# Minibinder variants against thioredoxin

The target is thioredoxin from Pandoraea commovens.

Target sequence: MNNVTTISDFAQFRTFIIETDKLTVACFEQCSSTADKQFAAEFEAIANKYCDSARFLKAYLNECENVANDLGIQTTPTAVFFKDGKEVWNVPGVTPELLSQSIDYVLKN

Starting binder sequence: MTVEEVLELFREELGEEPYERMKKLVEEYPEVRKAVESFAKNMKRSSVGVSSEELKGRSFIYSVEKDGIVIQLMVAKGRIALTIRNKNN

In silico complex, binder last:
Amino acid sequence: MNNVTTISDFAQFRTFIIETDKLTVACFEQCSSTADKQFAAEFEAIANKYCDSARFLKAYLNECENVANDLGIQTTPTAVFFKDGKEVWNVPGVTPELLSQSIDYVLKN
Amino acid sequence: MTVEEVLELFREELGEEPYERMKKLVEEYPEVRKAVESFAKNMKRSSVGVSSEELKGRSFIYSVEKDGIVIQLMVAKGRIALTIRNKNN
């Protein structure tokens, strides 16, 4: 079971961050390295763990360049957190451990 | 803005200890200093992630929102994650 939605369209991205009152976690990635592939597997595991509390999106930089440029994404993976359609947290160079800790932090606050 | 003005937002909103921690990161990590300098120079979103073995036992998270500026700092698991941006941009 996969609780990660892959986004390649700006309109789809906006719809996902607006349509829920849950936290949305969007991870921006490039699928080109062993480290990125390992992170992707762990991101899915984290999404499954938190699926009752948050929604999880994945976007590849080459497919979402306008969104990535507007958010200033310069490194991958980067996780960006949204509530009520607004950015509330950002983790450049995110690791699975940082991602879990960030989710716990944002859910409490 | 200047780097010191950015650090002062930390002190004003969070107090002396978070200020001293942020200042030390700026002094010890060139990538962190450059990210703060970049925002101070052009007032455009700046982000950086840095790995450090020295910080593996350290964990702190700070969020500042003042004067239309958002600063988010996370240190955990040997990583520094810093983002500085304008609140509405």

Nothing here is measured in a lab: every structure and every effect on binding is a computed prediction.

## Ser47→Asp and Gln72→Glu

With the starting binder as the baseline, what do two acidic mutations in its strands do?

Result: Predicted binding is much weaker. In the baseline, binder Ser47 rests against target Pro92, while binder Gln72 hydrogen-bonds to the target's Val88 backbone and touches its Trp89. The variant cannot be placed reliably. Charge may suit these largely nonpolar neighbours poorly, but neither mutation is tested alone.

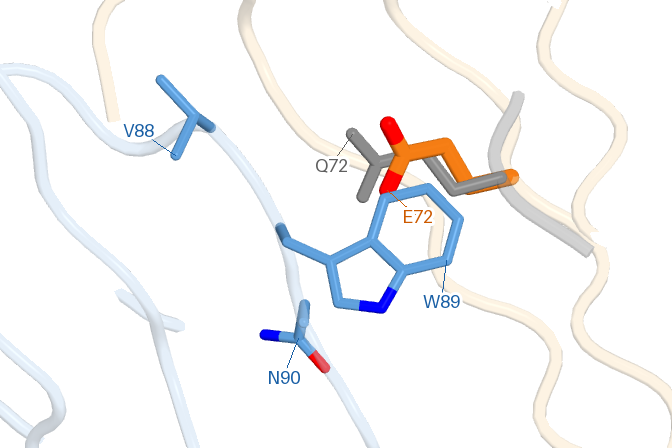
Gln72→Glu overlaid on the baseline pose, with the old side chain gray, the new one orange, and target Val88, Trp89 and Asn90 blue. Throughout, dashed lines are the polar contacts of just the one model drawn; the text follows the consensus of the predictions, so the two can differ.

## Arg45→Glu

What happens when a binder loop residue reverses its charge?

Result: The mutation is predicted to diminish binding sharply. Binder Arg45 forms a salt bridge with target Glu87, lies against target Leu71 and hydrogen-bonds to that residue's backbone. No dependable complex emerges with glutamate, which would probably repel Glu87.

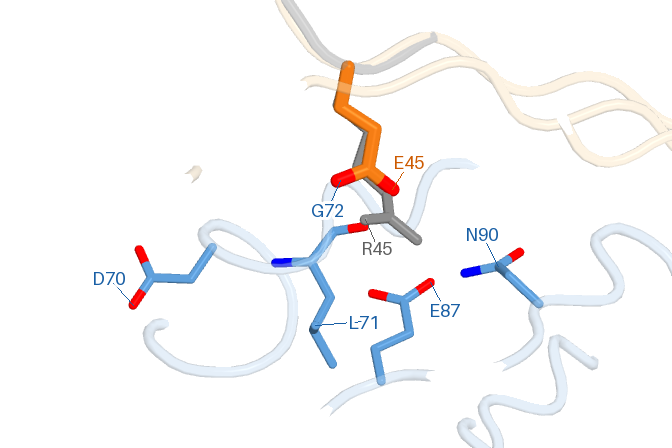
Arg45→Glu overlaid on the baseline pose, near target Leu71 and Glu87.

## Ile61→Leu and Gln72→Asp

How does the binder fare with leucine in its second strand and aspartate in its third?

Result: Predicted affinity is far lower. Both original residues touch target Trp89, and binder Ile61 also meets target Tyr105. The variant's position is uncertain, though altered branching, added charge or both could disturb the fit around these aromatic rings.

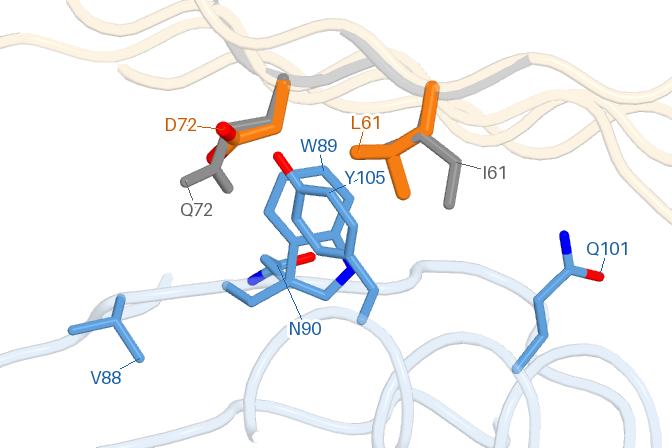
Ile61→Leu and Gln72→Asp overlaid on the baseline pose, near target Val88, Trp89 and Tyr105.

## Gln72→Asn and Arg79→Lys

What comes of a shorter amide and a different positive side chain?

Result: Predicted binding is much weaker, with no trustworthy arrangement of the complex. Binder Arg79, in the fourth strand, contacts target Gly93 and Leu98 and hydrogen-bonds to the Gly93 backbone. Binder Gln72 also bonds to the target backbone, so the shorter replacements may lack the necessary reach.

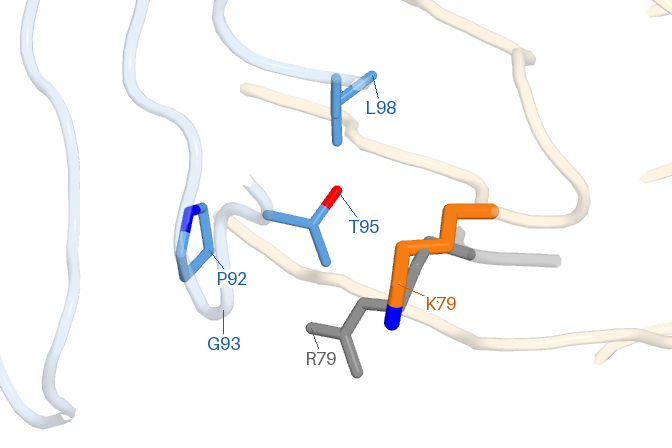
Arg79→Lys beside target Gly93, Thr95 and Leu98.

## Ser47→Ile and Met74→Gln

What if the binder's first strand gains a hydrophobic residue and its third a polar one?

Result: Predicted affinity is essentially unchanged, and the baseline stays. Binder Ile47 keeps the contact with target Pro92 and adds target Gly72. Like methionine, binder Gln74 sits against target Leu98 and Gln101, but it also hydrogen-bonds to the target's Trp89, Gln101, Ser102 and Leu98 backbone. Losses elsewhere may offset this: hydrogen bonds disappear between binder Arg45 and target Leu71, and between binder Thr83 and target Asn90.

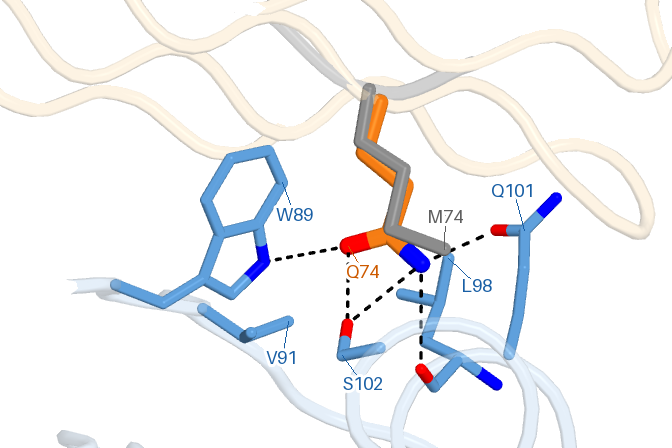
Met74→Gln among target Trp89, Leu98, Gln101 and Ser102.

## Gly49→Pro and Arg79→Lys

How does a first-strand proline combine with lysine at binder position 79?

Result: The pair is predicted to diminish binding greatly. Binder Gly49 only grazes target Pro92, and the variant's contacts cannot be assigned. Proline could distort the strand, while lysine might lose arginine's bond to target Gly93.

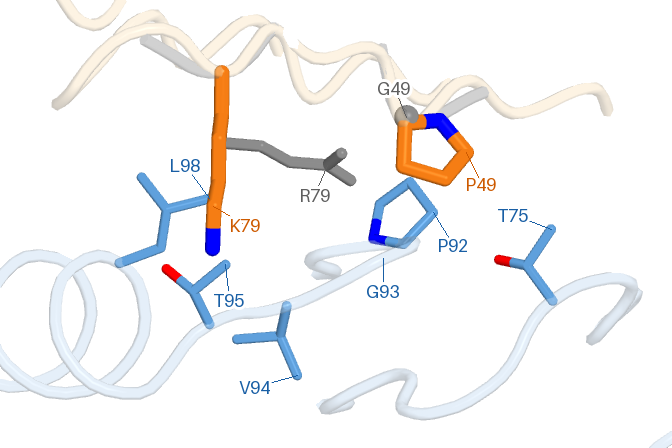
Gly49→Pro and Arg79→Lys overlaid on the baseline pose, near target Pro92, Gly93 and Leu98.

## Gln72→Phe

What does an aromatic ring do at binder position 72?

Result: Predicted affinity is much lower, and the binder finds no clear placement. Phenylalanine's side chain cannot reproduce glutamine's hydrogen bond to the target's Val88 backbone. This suggests that the site needs polarity or less bulk, despite neighbouring target Trp89.

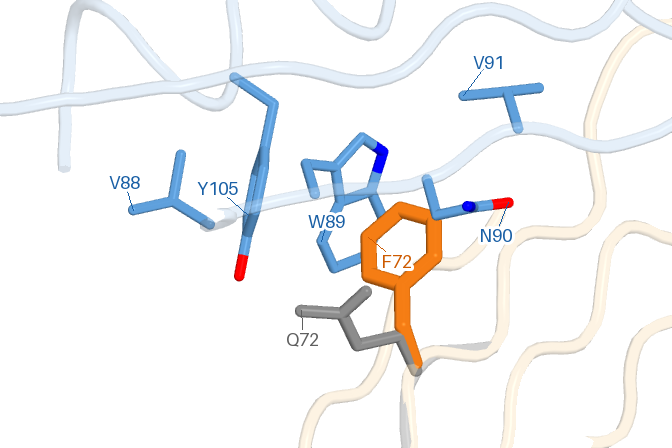
Gln72→Phe overlaid on the baseline pose, near target Val88, Trp89 and Asn90.

## Arg45→Glu and Leu73→Met

What happens when the loop's charge reversal comes with a third-strand methionine?

Result: Predicted binding is far weaker, and the complex is again ill-defined. Binder Leu73 has only marginal contact with target Trp89. Arg45→Glu does similar harm alone, so losing the salt bridge to target Glu87 is a plausible explanation.

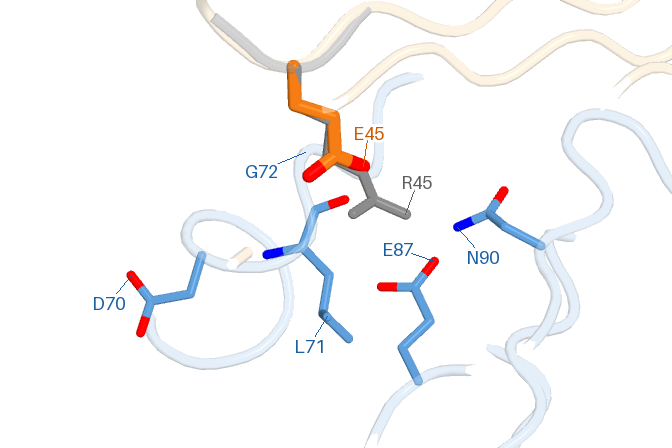
Arg45→Glu overlaid on the baseline pose, near target Asp70, Leu71 and Glu87.

## Met74→Gln

How does glutamine at binder position 74 behave by itself?

Result: It is predicted to boost binding greatly, and this variant becomes the baseline. Methionine simply rests against target Leu98 and Gln101. Glutamine hydrogen-bonds to the target's Trp89, Gln101 and Leu98 backbone while nestling against Trp89 and Leu98. Its amide can both donate and accept hydrogen bonds, which appears to suit this partly polar site.

Nearby, target Gln101 gains a bond to the backbone of binder Phe60 and a contact with binder Ile61. Binder Ser63 now meets target Trp89, although binder Arg79 sits less snugly on target Gly93. The comparison implies that Ser47→Ile cancels glutamine's benefit in the earlier pairing.

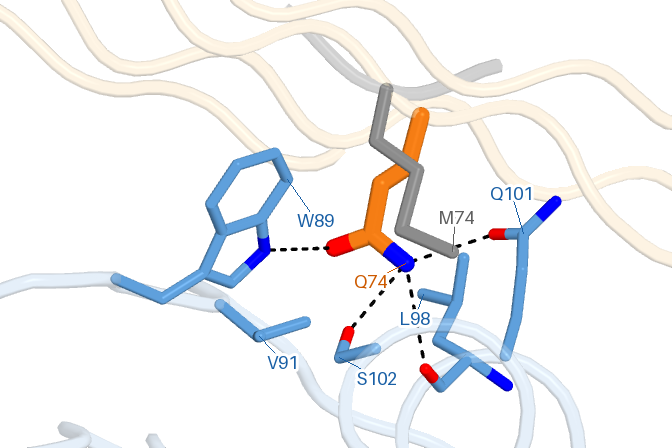
Met74→Gln with target Trp89, Val91, Leu98 and Gln101.

## Gln72→Asn and Arg79→Lys, with Gln74 present

What do these two conservative mutations do on the new baseline?

Result: Predicted affinity is far lower. Binder Asn72 still touches target Trp89 but lacks the bonds that glutamine now makes to the backbone of target Val88 and Asn90. Binder Lys79 keeps arginine's contacts with target Thr95 and Leu98 but loses the bond to the target's Gly93 backbone. Preserving polarity and charge seems insufficient without the original geometry.

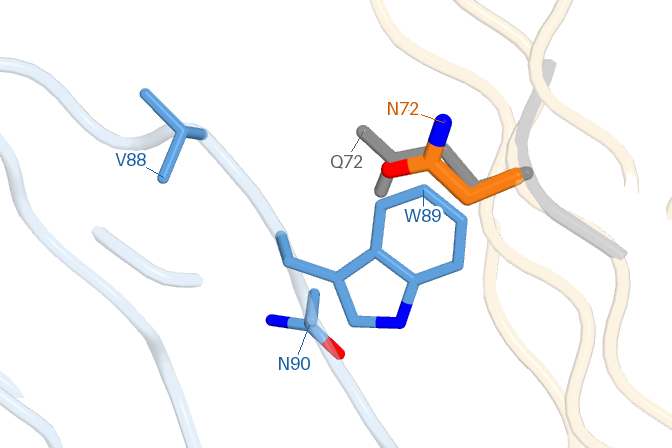
Gln72→Asn beside target Val88, Trp89 and Asn90.

## Gln72→His and Gln74→Ala

What follows from replacing both glutamines in the binder's third strand?

Result: Predicted binding is much weaker, leaving no reliable view of the new contacts. Alanine cannot make binder Gln74's side-chain bonds to target Trp89, Leu98 and Gln101. That is a likely cost, although histidine's share cannot be separated here.

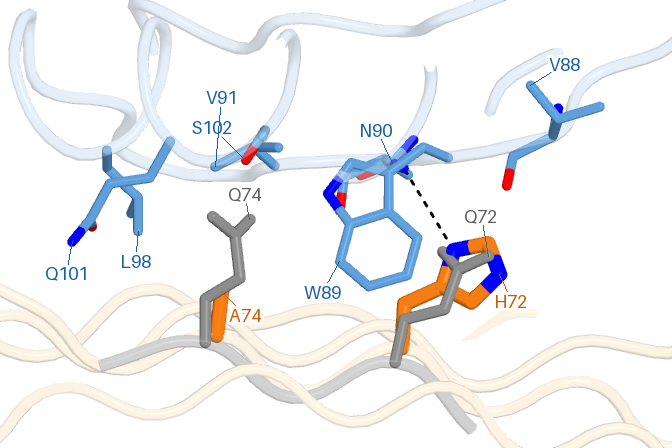
Gln72→His and Gln74→Ala near target Val88, Trp89, Leu98 and Gln101.

## Gln74→Met and Lys77→Asn

What if methionine returns to the binder alongside an asparagine in the adjoining loop?

Result: Together they are predicted to diminish binding sharply. Binder Asn77 touches target Glu97, as lysine does. Binder Met74 contacts target Leu98 and Gln101 without glutamine's hydrogen bonds, and Gln101 also loses its bonds to binder Ser59 and Phe60 and its contact with binder Ile61. Undoing Met74→Gln could account for the drop.

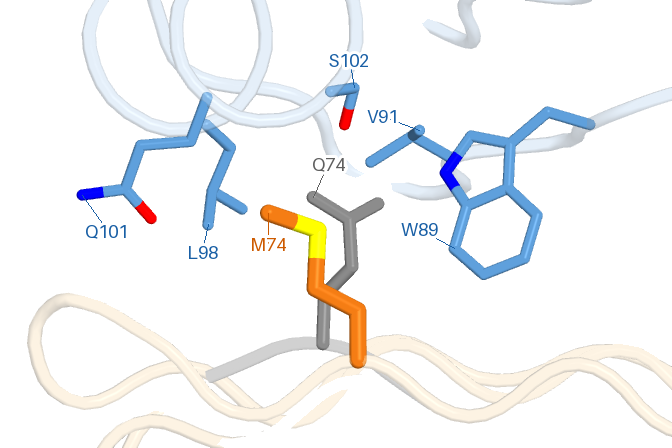
Gln74→Met among target Trp89, Leu98 and Gln101.

## Arg45→Pro and Ala81→Val

How does the binder respond to a loop proline and a fourth-strand valine?

Result: Predicted affinity is much lower, with no settled binding geometry. Proline removes the charge that pairs with target Glu87. Binder Ala81 lies against target Pro92, where a branched valine might crowd the fit. Either or both could be responsible.

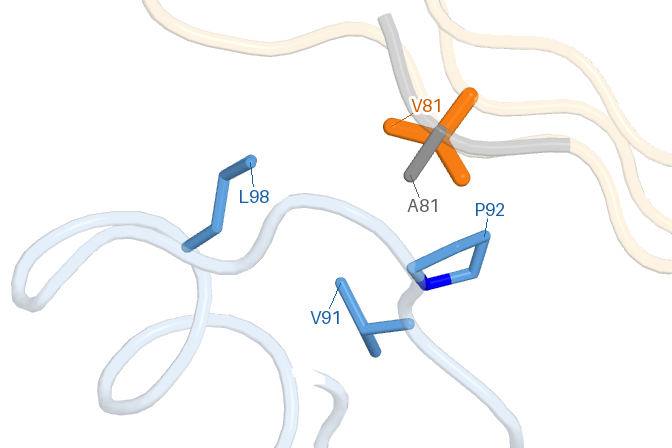
Ala81→Val beside target Val91, Pro92 and Leu98.

## Ala76→Arg and Arg79→Ala

What is the effect of moving an arginine from the binder's fourth strand to its third?

Result: Predicted binding is weaker. Binder Arg76 keeps alanine's contact with target Glu97, without forming a salt bridge, and trades target Leu98 for Gln101. Binder Ala79 retains target Leu98 but loses target Thr95 and the Gly93 backbone bond. Amid other shifts, binder Phe60 loses its bond to target Gln101. The new contacts apparently fall short of replacing these bonds.

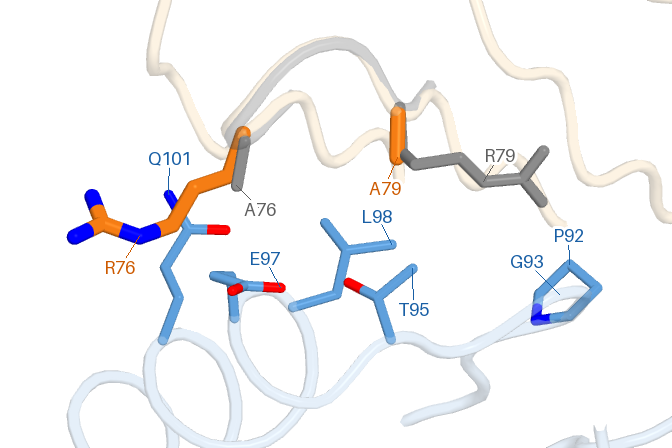
Ala76→Arg and Arg79→Ala near target Gly93, Glu97, Leu98 and Gln101.

## Val48→Leu and Ser63→Met

What do larger side chains do in the binder's first two strands?

Result: Predicted affinity is far lower. Binder residue 48 merely brushes target Pro92 either way. Binder Met63 keeps serine's contact with target Trp89 but loses target Tyr105. Binder Gln74 also disengages from Trp89, and binder Phe60 no longer bonds to target Gln101. Methionine's bulk may disrupt this network, though it is not tested alone.

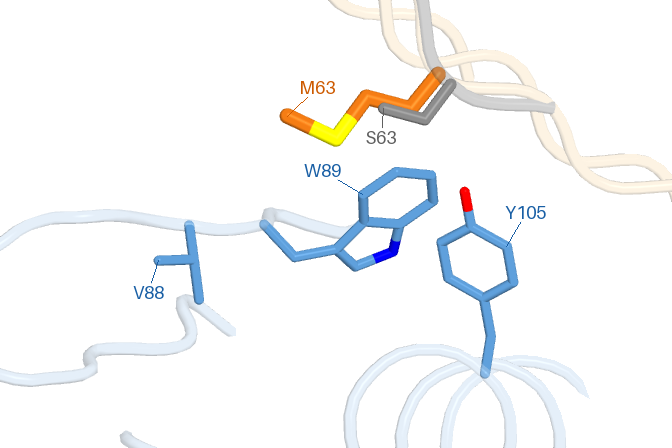
Ser63→Met beside target Val88, Trp89 and Tyr105.

## Ser63→Gly and Gln72→His

How does glycine at binder position 63 combine with histidine at 72?

Result: Predicted binding is stronger, and both mutations enter the baseline. Binder Gly63 gives up serine's contacts with target Trp89 and Tyr105 but hydrogen-bonds to Tyr105 through its own backbone. Binder His72 stays against Trp89 without glutamine's bonds to the target backbone. Glycine may allow a closer approach, but the contacts do not fully explain the gain.

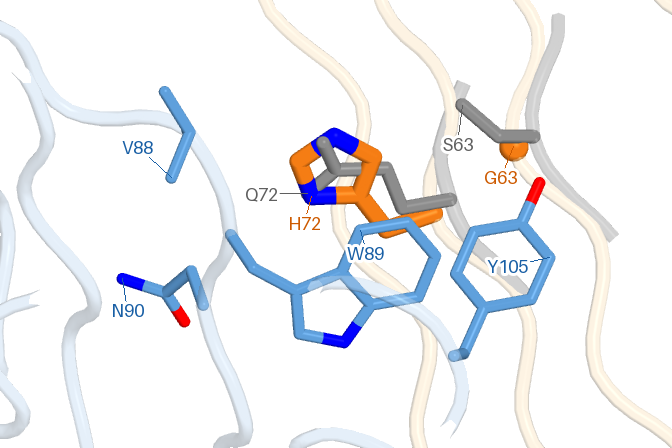
Ser63→Gly and Gln72→His near target Trp89, Asn90 and Tyr105.

## Leu9→Ile and Gln74→Met

What happens when a mutation in the binder's first helix accompanies methionine at 74?

Result: The combination is predicted to diminish binding greatly, and the binder's placement becomes uncertain. Binder Leu9 has no consistent target contact, whereas binder Gln74 engages target Trp89, Val91, Leu98 and Gln101. Losing its hydrogen bonds is the likelier cause, in line with the earlier methionine comparisons.

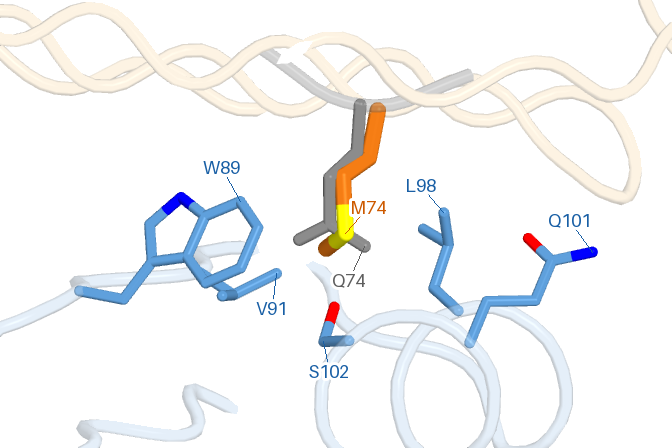
Gln74→Met with target Trp89, Val91, Leu98 and Gln101.

## Gly49→Ala and Thr83→Ser

What comes of adding a methyl group to the binder's first strand and removing one from its fourth?

Result: Predicted affinity is higher, making this variant the baseline. Binder Ala49 lightly brushes target Gly93 as well as Pro92. Binder Ser83 still touches target Asn90 but loses threonine's hydrogen bond to it. Meanwhile, binder His72 gains a bond to the Asn90 backbone, and binder Gly63 loses its bond to target Tyr105. A subtle repositioning may help, but these mixed changes single out neither mutation.

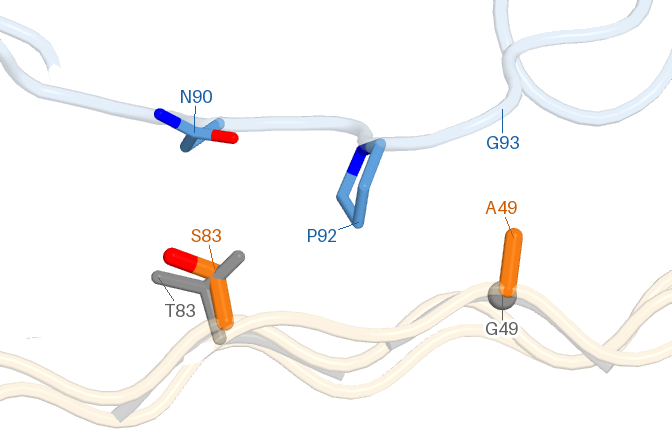
Gly49→Ala and Thr83→Ser near target Asn90, Pro92 and Gly93.

## What does this target want from a binder?

The best design carries Gly49→Ala, Ser63→Gly, Gln72→His, Met74→Gln and Thr83→Ser, and its predicted binding is far stronger than the starting binder's.

Final binder sequence: MTVEEVLELFREELGEEPYERMKKLVEEYPEVRKAVESFAKNMKRSSVAVSSEELKGRSFIYGVEKDGIVIHLQVAKGRIALSIRNKNN

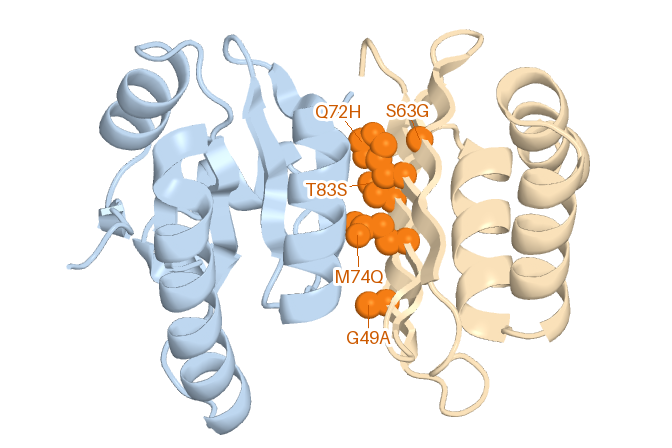
The whole final complex, with the target pale blue, the binder pale orange and side chains that differ from the start as orange spheres.

The predictions favor binder strands that cover the target's Glu87–Pro92 strand and its helix bearing Leu98, Gln101 and Tyr105. The clearest preference is glutamine at binder position 74, linking target Trp89 to Leu98 and Gln101. Around it, binder Ile61 supplies hydrophobic contact, while binder Ser59 and the backbones of binder Phe60 and Val75 hydrogen-bond to target Gln101.

Positive side chains complement the target's acids: binder Arg45 and Arg85 pair with target Glu87, and binder Lys77 with target Glu97, though only Arg45 is tested alone. Arginine also appears preferred at binder position 79, where it reaches the target's Gly93 backbone. The better designs have glutamine or histidine at binder position 72 and small residues at 47, 49, 63, 81 and 83, with most of that evidence coming from paired mutations.

In the binder, the predictions argue most directly against glutamate at 45, phenylalanine at 72, methionine at 74, and isoleucine at 47 alongside Gln74. Less directly, they disfavor acids or asparagine at 72, alanine at 74, lysine or alanine at 79, added bulk at 63 or 81, and proline at 45 or 49.